Designing a minibinder against a DUF1835 domain-containing protein

The target is a DUF1835 domain-containing protein from an Erysipelotrichia bacterium.

Target sequence: MLNIIFINQQAYKDTLVGKELLHLLDKSVLLNTEWGCFTDYFDDISLNIALDNMVYNINNLLHSKKFENIIIGWSFEDVELINQLISHLDSEDAQITIFNLTDTTIENVTNYELLNKEYHKEYYTLQSTGQLVKMSYVDTTDCSAFKSAHILSMIIQ

Starting binder sequence: SFEVLAFMVDELLEQDPDYYGSLTLDEVRELMKKIGFEATDENVEFVKKNMKNLKKHYKKSKGQ

The two are predicted to dock like this:
Amino acid sequence: MLNIIFINQQAYKDTLVGKELLHLLDKSVLLNTEWGCFTDYFDDISLNIALDNMVYNINNLLHSKKFENIIIGWSFEDVELINQLISHLDSEDAQITIFNLTDTTIENVTNYELLNKEYHKEYYTLQSTGQLVKMSYVDTTDCSAFKSAHILSMIIQ
Amino acid sequence: SFEVLAFMVDELLEQDPDYYGSLTLDEVRELMKKIGFEATDENVEFVKKNMKNLKKHYKKSKGQ
Repeated sequence: MLNIIFINQQAYKDTLVGKELLHLLDKSVLLNTEWGCFTDYFDDISLNIALDNMVYNINNLLHSKKFENIIIGWSFEDVELINQLISHLDSEDAQITIFNLTDTTIENVTNYELLNKEYHKEYYTLQSTGQLVKMSYVDTTDCSAFKSAHILSMIIQ
Repeated sequence: SFEVLAFMVDELLEQDPDYYGSLTLDEVRELMKKIGFEATDENVEFVKKNMKNLKKHYKKSKGQ
């Protein structure tokens, strides 16, 4: 089974979860938003460049047919950006999972989850692609990256 | 949900990966009933599989 795994990251500790998960999943690769671009002049143009780079890189990994688990570090607050990204991927035969890492000490993450009930569904179909996407919320309060990665690996496998 | 079961598996393997990682299917079922989780066949299989497969990745290999 080909898996595309988005880890929605809210804090620096969350950026380490993908690295730990990489070691737990067979034939895996990690791509995070740091590889798209990084700039102090962030605006809509910079965001579109980063999204285009992520699409290009993910599709290259998909087309290689080398990996069974593609892990993507994600730092966006807006679910529409995730849906936009997925709609451009050559991912027809992949299972797509979005992990929302939550922490009760991070007020913005908690508010986003409470306000967006579509994220609370375990499964939904992307409107533009017809793909089935699994949504999972994982409470990382007081969790190490090691513990969080093991939780994610159990849900995937 | 499997998220809750996954946290249970993590906690138990962290405490004693050799003991919990070696439980039989029936032992897992009885454990789940004792601690208050719904022990459906699906849930018991999830817990058993992950305890067995992940025990080697838990803290026993690091320190004791």

All structures and effects described here are computed, not measured by experiment.

Design 1. For D10N, predicted binding to the target is far lower than for the starting design. The binder's Asp10, in helix 1, lies against target Lys147 and Ile151 and forms a salt bridge with the lysine. Asparagine has a similar shape but no charge, and the variant cannot be placed reliably on the target. Losing the bridge may be costly in this setting. Aspartate stays.

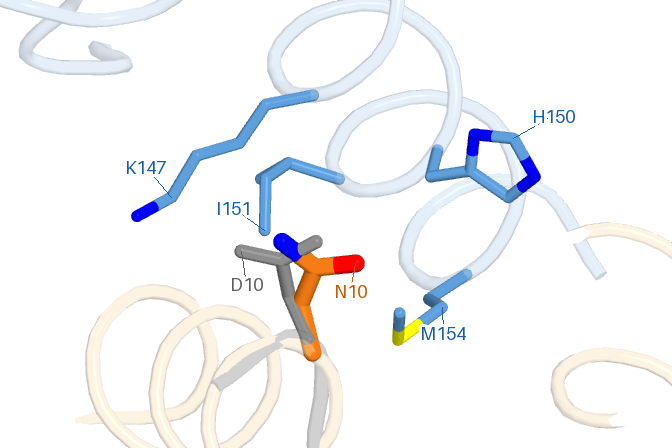
D10N, overlaid on the earlier pose near target Lys147 and Ile151, with the old side chain gray, the new one orange and target residues blue. Here and below, any dashes link polar atoms that lie close in one sampled model; the discussion ignores those that don't recur across predictions.

Design 2. H57Y is predicted to bind far more weakly than the best design so far. The binder's His57, in helix 4, rests against target Leu24. With tyrosine, no dependable binding arrangement emerges, perhaps because the larger ring needs more room than this spot offers. The edit is dropped.

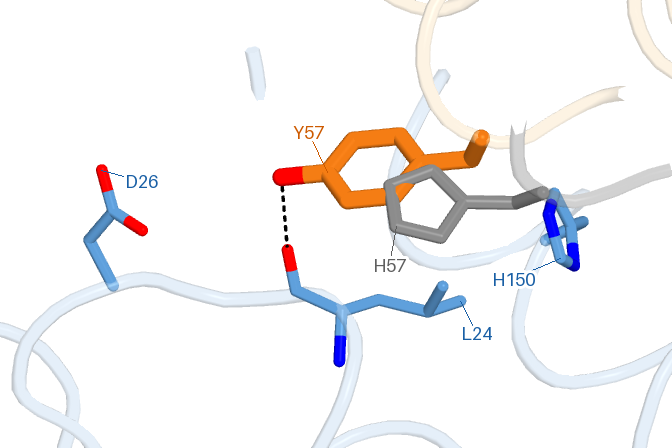
H57Y near target Leu24, Asp26 and His150.

Design 3. K49A is a predicted regression from the best design so far. The binder's Lys49 reaches from helix 4 to form a hydrogen bond with the backbone of target Gln157. Alanine's methyl group can neither reach so far nor donate that bond, and the position of the binder becomes uncertain. Lysine is retained.

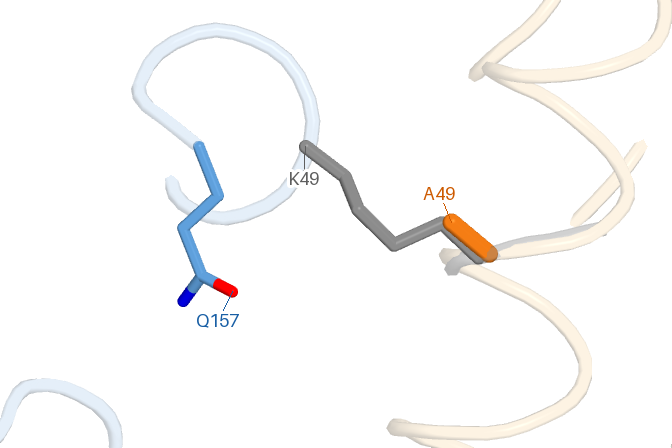
K49A near target Gln157.

Design 4. Per the model, F46R probably impairs recognition of the target severely. The binder's Phe46, in helix 4, sets its ring against target Met154, a favorable pairing of nonpolar groups. Arginine brings a charge that prefers water, which plausibly suits the methionine poorly. No convincing complex is found, and the edit is discarded.

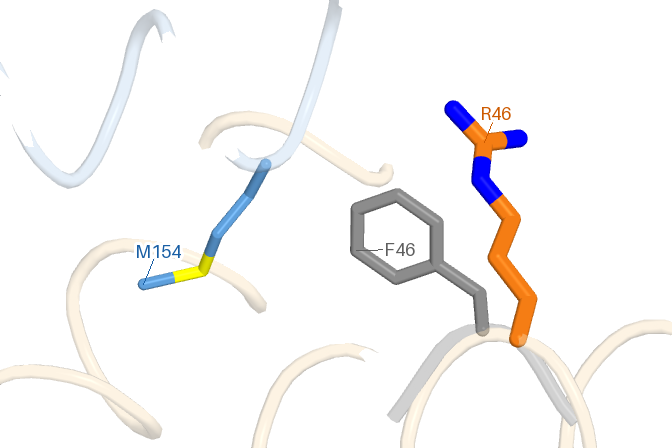
F46R, overlaid on the earlier pose beside target Met154.

Design 5. For K49D, computed binding is far below that of the best design so far, and the variant has no well-defined placement. Like alanine, aspartate cannot donate the hydrogen bond that binder Lys49 gives to the backbone of target Gln157. Its negative charge may also be unwelcome near a backbone oxygen, which could explain the heavier penalty. Lysine again stays.

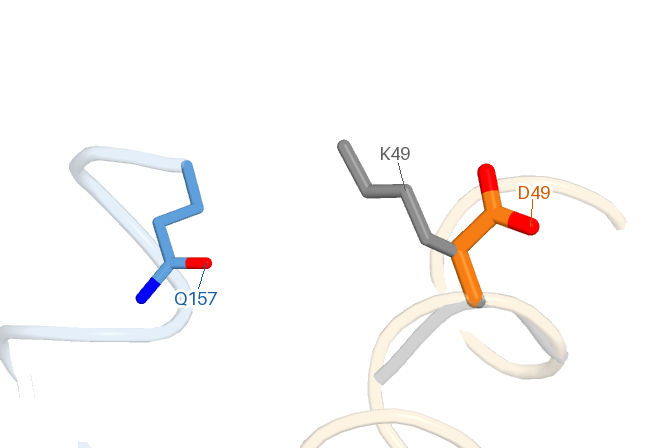
K49D, overlaid on the earlier pose near target Gln157.

Design 6. Against the best design so far, N50L is predicted to be much weaker. The binder's Asn50, in helix 4, touches target Met154. Leucine might seem a natural partner for methionine, yet the variant yields no trustworthy complex. The original contact does not explain why, and the edit is set aside.

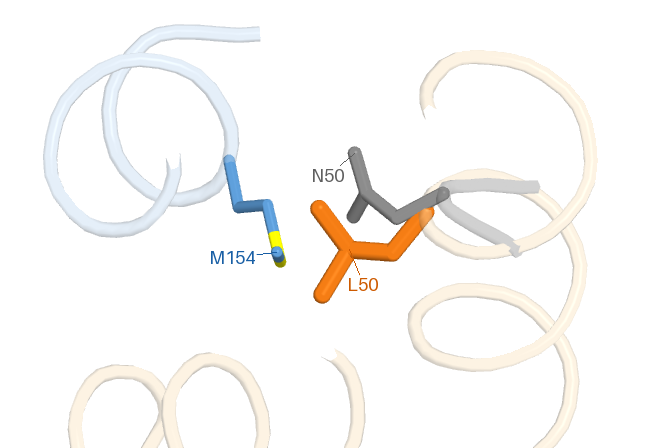
N50L, overlaid on the earlier pose beside target Met154.

Design 7. E3L with N53R is a predicted improvement on the best design so far. In helix 1, the binder's Glu3 hydrogen bonds to target Ser136 and touches Ile155. Leucine gives up the bond but meets target Tyr119, Val138 and Ile155, a largely nonpolar patch suited to its hydrocarbon side chain. In helix 4, the binder's Asn53 has no lasting contact, whereas the longer arginine hydrogen bonds to the backbone of target Ser153 and lies along Gln157. Either edit or both could supply the gain, and both are carried forward.

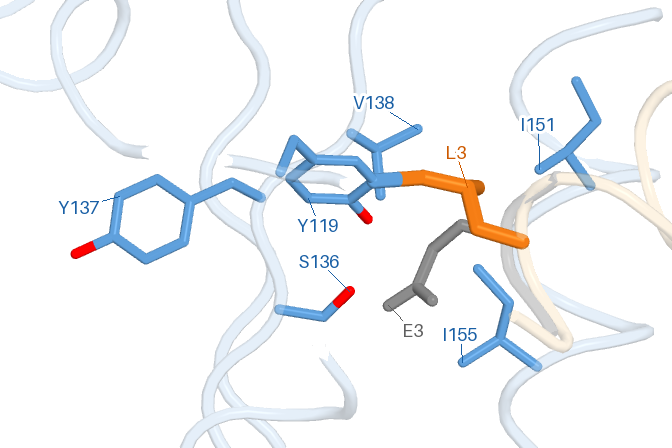
E3L among target Tyr119, Ser136, Val138 and Ile155.

Design 8. According to the model, D10S probably weakens recognition relative to Design 7. The binder's Ser10 loses aspartate's salt bridge to target Lys147 and only grazes Lys147, Ile151 and Met154. Binder Glu11 takes over the pairing with Lys147, while binder Lys49 loses its hydrogen bond to target Gln157. The replacement bridge apparently does not cover these losses, so Design 7 remains the best design so far.

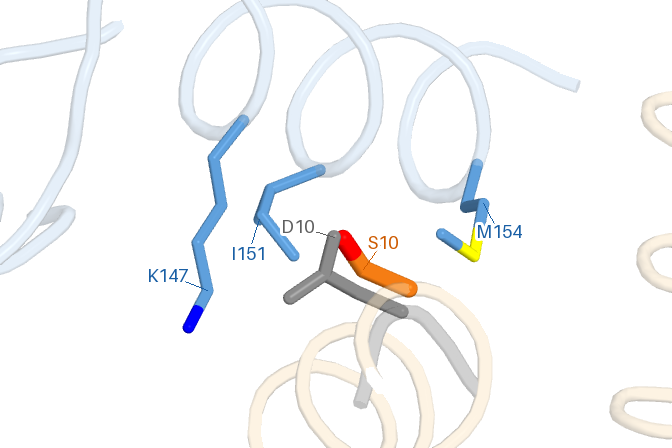
D10S near target Lys147, Ile151 and Met154.

Design 9. For K49L with N50Q, predicted binding is much lower than for the best design so far. Leucine removes the group through which binder Lys49 bonds to the backbone of target Gln157, and glutamine lengthens the binder side chain facing target Met154. The resulting complex is too uncertain to interpret, and the damage cannot be divided between the edits. Neither is kept.

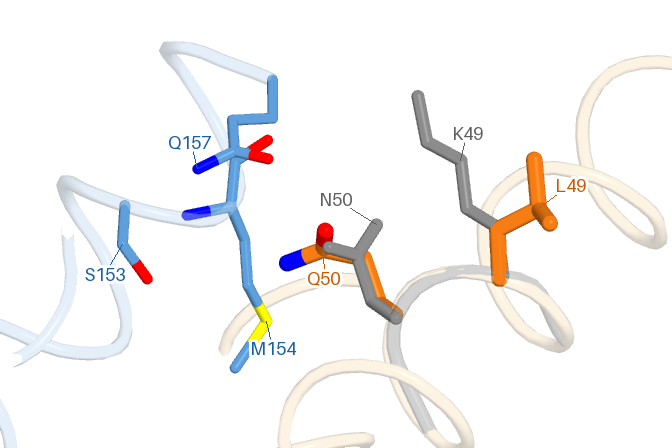
K49L and N50Q, overlaid on the earlier pose near target Ser153, Met154 and Gln157.

Design 10. A6L with K49L is computed to be far weaker than the best design so far, with no reliable fit to the target. The binder's Ala6, in helix 1, sits against target Ile151 and Met154, where leucine may be too bulky. However, K49L also removes the hydrogen bond to target Gln157, so crowding at position 6 remains a conjecture. Both edits are dropped.

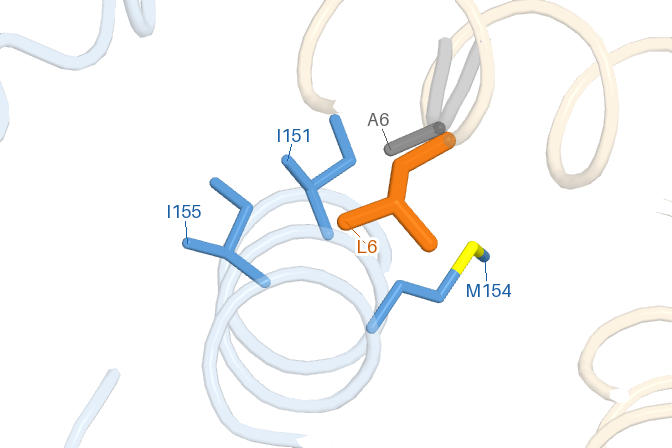
A6L, overlaid on the earlier pose near target Ile151, Met154 and Ile155.

Design 11. F46W is a large predicted regression from the best design so far. Tryptophan preserves the aromatic character with which binder Phe46 meets target Met154, but its double ring is larger, and the model cannot settle on a complex. Together with the arginine result, this suggests that the site is selective for shape as well as nonpolar character. Phenylalanine stays.

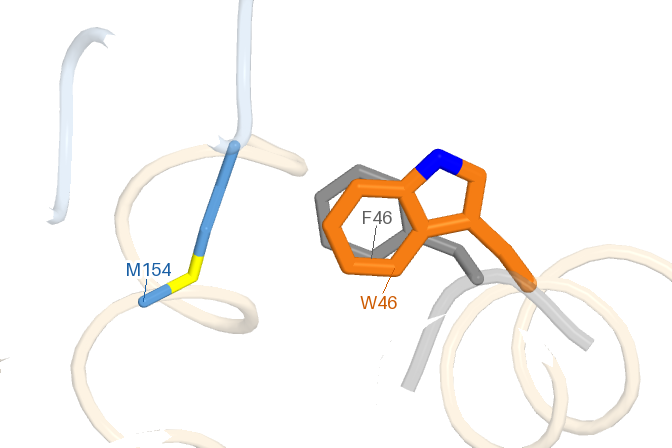
F46W, overlaid on the earlier pose beside target Met154.

Design 12. Per the model, H57S probably enhances recognition of the target. In the best design so far, binder His57 touches target Leu24 and His150. Serine leaves Leu24 but stays against His150 and forms a hydrogen bond with it. Elsewhere, binder Val4 gains contact with target Glu118. A small hydroxyl side chain seems to fit here better than a ring, consistent with the tyrosine result. The edit is carried forward.

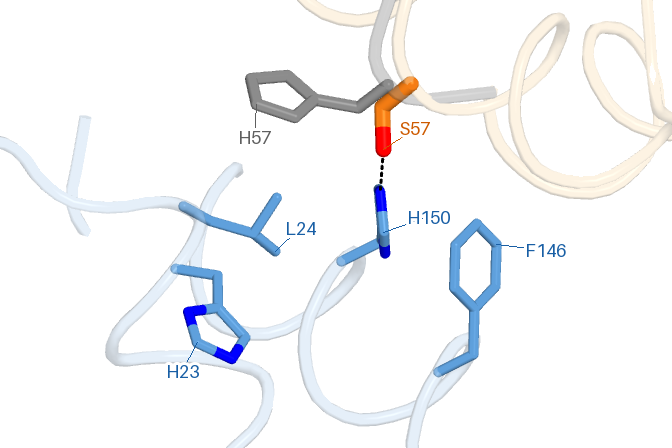
H57S near target Leu24, Phe146 and His150.

Design 13. For F7M, predicted binding falls far below that of Design 12. The binder's Phe7, in helix 1, lies against target Lys147 and Ile151, whereas methionine only brushes Ile151. Binder Leu3 and Val4 also lose their respective contacts with target Tyr119 and Glu118, although binder Glu14 gains a salt bridge to Lys147. The broad, rigid ring probably fills this surface in a way a flexible chain cannot. Phenylalanine is retained.

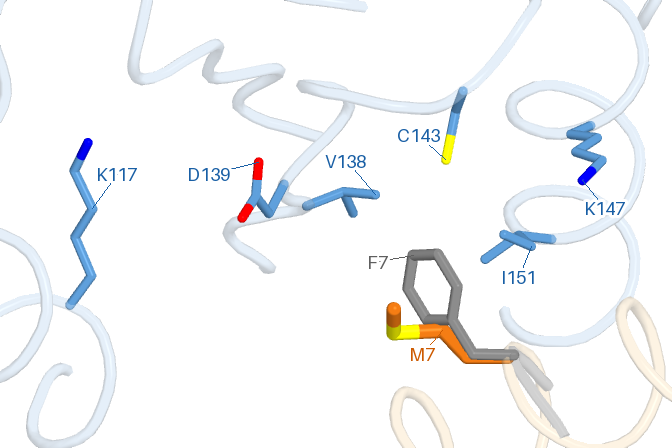
F7M near target Val138, Cys143, Lys147 and Ile151.

Design 14. Compared with the best design so far, L54S with S57N is predicted to be far weaker. The binder's Leu54, in helix 4, covers target His150 and Met154, and serine removes most of that nonpolar bulk. Asparagine, meanwhile, changes the size and geometry of the binder side chain that hydrogen bonds to His150. No clear binding mode remains, and either edit could be responsible. Neither is adopted.

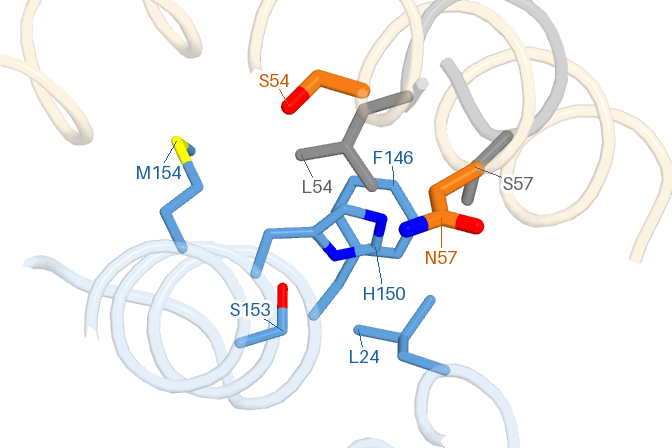
L54S and S57N, overlaid on the earlier pose near target Leu24, His150 and Met154.

Design 15. D10K with N50I is a steep predicted regression from the best design so far. Lysine replaces binder Asp10's salt bridge with a like charge facing target Lys147, while isoleucine puts a branched nonpolar group in place of binder Asn50 beside target Met154. Repulsion and poor fit are both plausible, but the complex is too uncertain to distinguish them. Both edits are discarded.

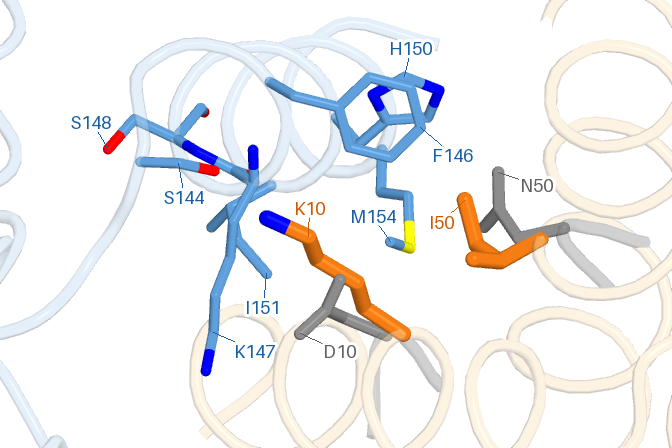
D10K and N50I, overlaid on the earlier pose near target Lys147, Ile151 and Met154.

Design 16. The model indicates that F7D with N50S probably impairs recognition greatly. Aspartate could in principle pair with target Lys147, but it removes the ring that binder Phe7 lays over Lys147 and Ile151. Serine shortens binder residue 50 beside target Met154. The variant finds no credible placement, which agrees with the F7M result without isolating either edit. Design 12 remains the best design so far.

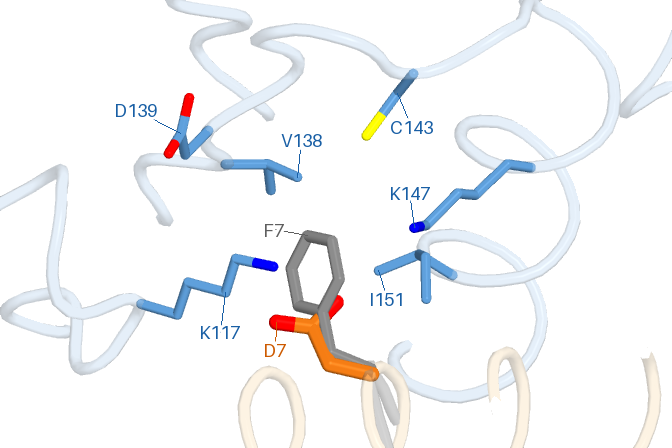
F7D, overlaid on the earlier pose near target Cys143, Lys147 and Ile151.

Design 17. For D10S, now made in Design 12, predicted binding is higher. The binder's Ser10 gives up the salt bridge but keeps contact with target Lys147. Binder Phe7 gains contact with target Cys143, while binder Leu3 and Val4 lose target Tyr119 and Glu118, suggesting a shift of helix 1. The same edit was unfavorable in Design 8, whose sequence differs only in having histidine at binder position 57. The contacts do not fully explain the reversal, but the value of Asp10 evidently depends on the rest of the binder. The edit is carried forward.

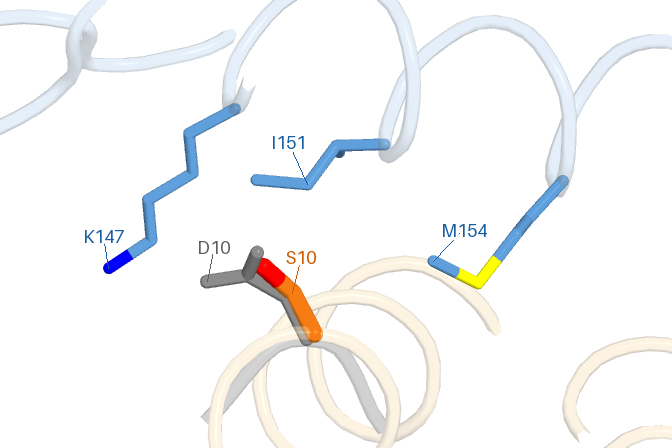
D10S beside target Lys147, Ile151 and Met154.

Design 18. F46L with N50L is predicted to bind much more weakly than the best design so far. Binder Phe46 and Asn50 both touch target Met154, and making them leucines leaves no dependable complex. N50L was already damaging alone in the starting design, so this result says little about leucine at position 46. Neither edit is kept.

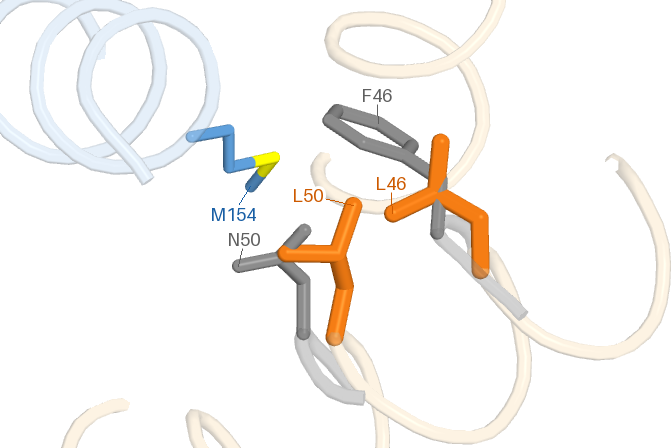
F46L and N50L beside target Met154.

Design 19. R53I is a predicted regression from the best design so far. The binder's Arg53 lies against target Ser153 and hydrogen bonds to both its backbone and its side chain. Isoleucine, shorter and nonpolar, makes no persistent contact with the target. This single edit supports a real contribution from arginine's reach and hydrogen bond donors, and arginine stays.

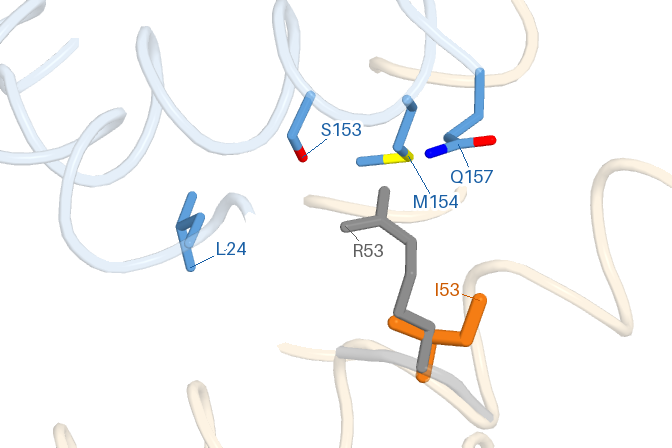
R53I near target Ser153, Met154 and Gln157.

The best design overall is Design 17, which carries E3L, D10S, N53R and H57S. It is predicted to bind far better than the starting design, and its interface is modelled with confidence.

Final binder sequence: SFLVLAFMVSELLEQDPDYYGSLTLDEVRELMKKIGFEATDENVEFVKKNMKRLKKSYKKSKGQ

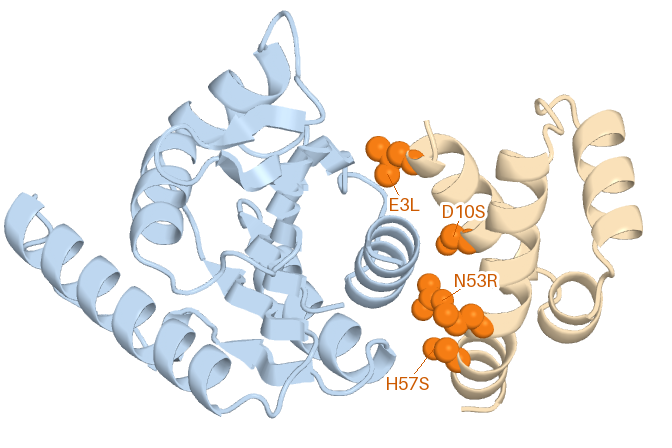
The whole final complex, with the target pale blue, the binder pale orange and the side chains that differ from the start as orange spheres.

Against this target, the predictions favor a binder whose helices 1 and 4 cover the helical stretch from target Phe146 to Ile155. Target Met154 is central, meeting binder Ala6, Val9, Phe46, Asn50 and Leu54. Phenylalanine is preferred at position 46 over arginine or tryptophan, and asparagine at position 50 over leucine. A small residue at 6 and a nonpolar one at 54 are prudent, although neither position was edited alone.

In helix 1, the predictions favor the ring of Phe7, which spans target Val138, Cys143, Lys147 and Ile151, and they accommodate a nonpolar Leu3 against target Val138 and Ile155. Target Lys147 finds an acidic partner in binder Glu11 in the final design, with serine at position 10 preferred only once Ser57 is present. In helix 4, they favor a long hydrogen bond donor, Arg53, for target Ser153 and a small hydroxyl residue, Ser57, for target His150. Binder Tyr58 and Ser61 complete the interface against target Phe146.

The predictions argue against tyrosine at binder position 57, methionine at 7, isoleucine at 53 and, at least in the starting design, asparagine at 10. They also favor keeping Lys49, since every design replacing it fared worse, even though its bond to target Gln157 is not among the final contacts.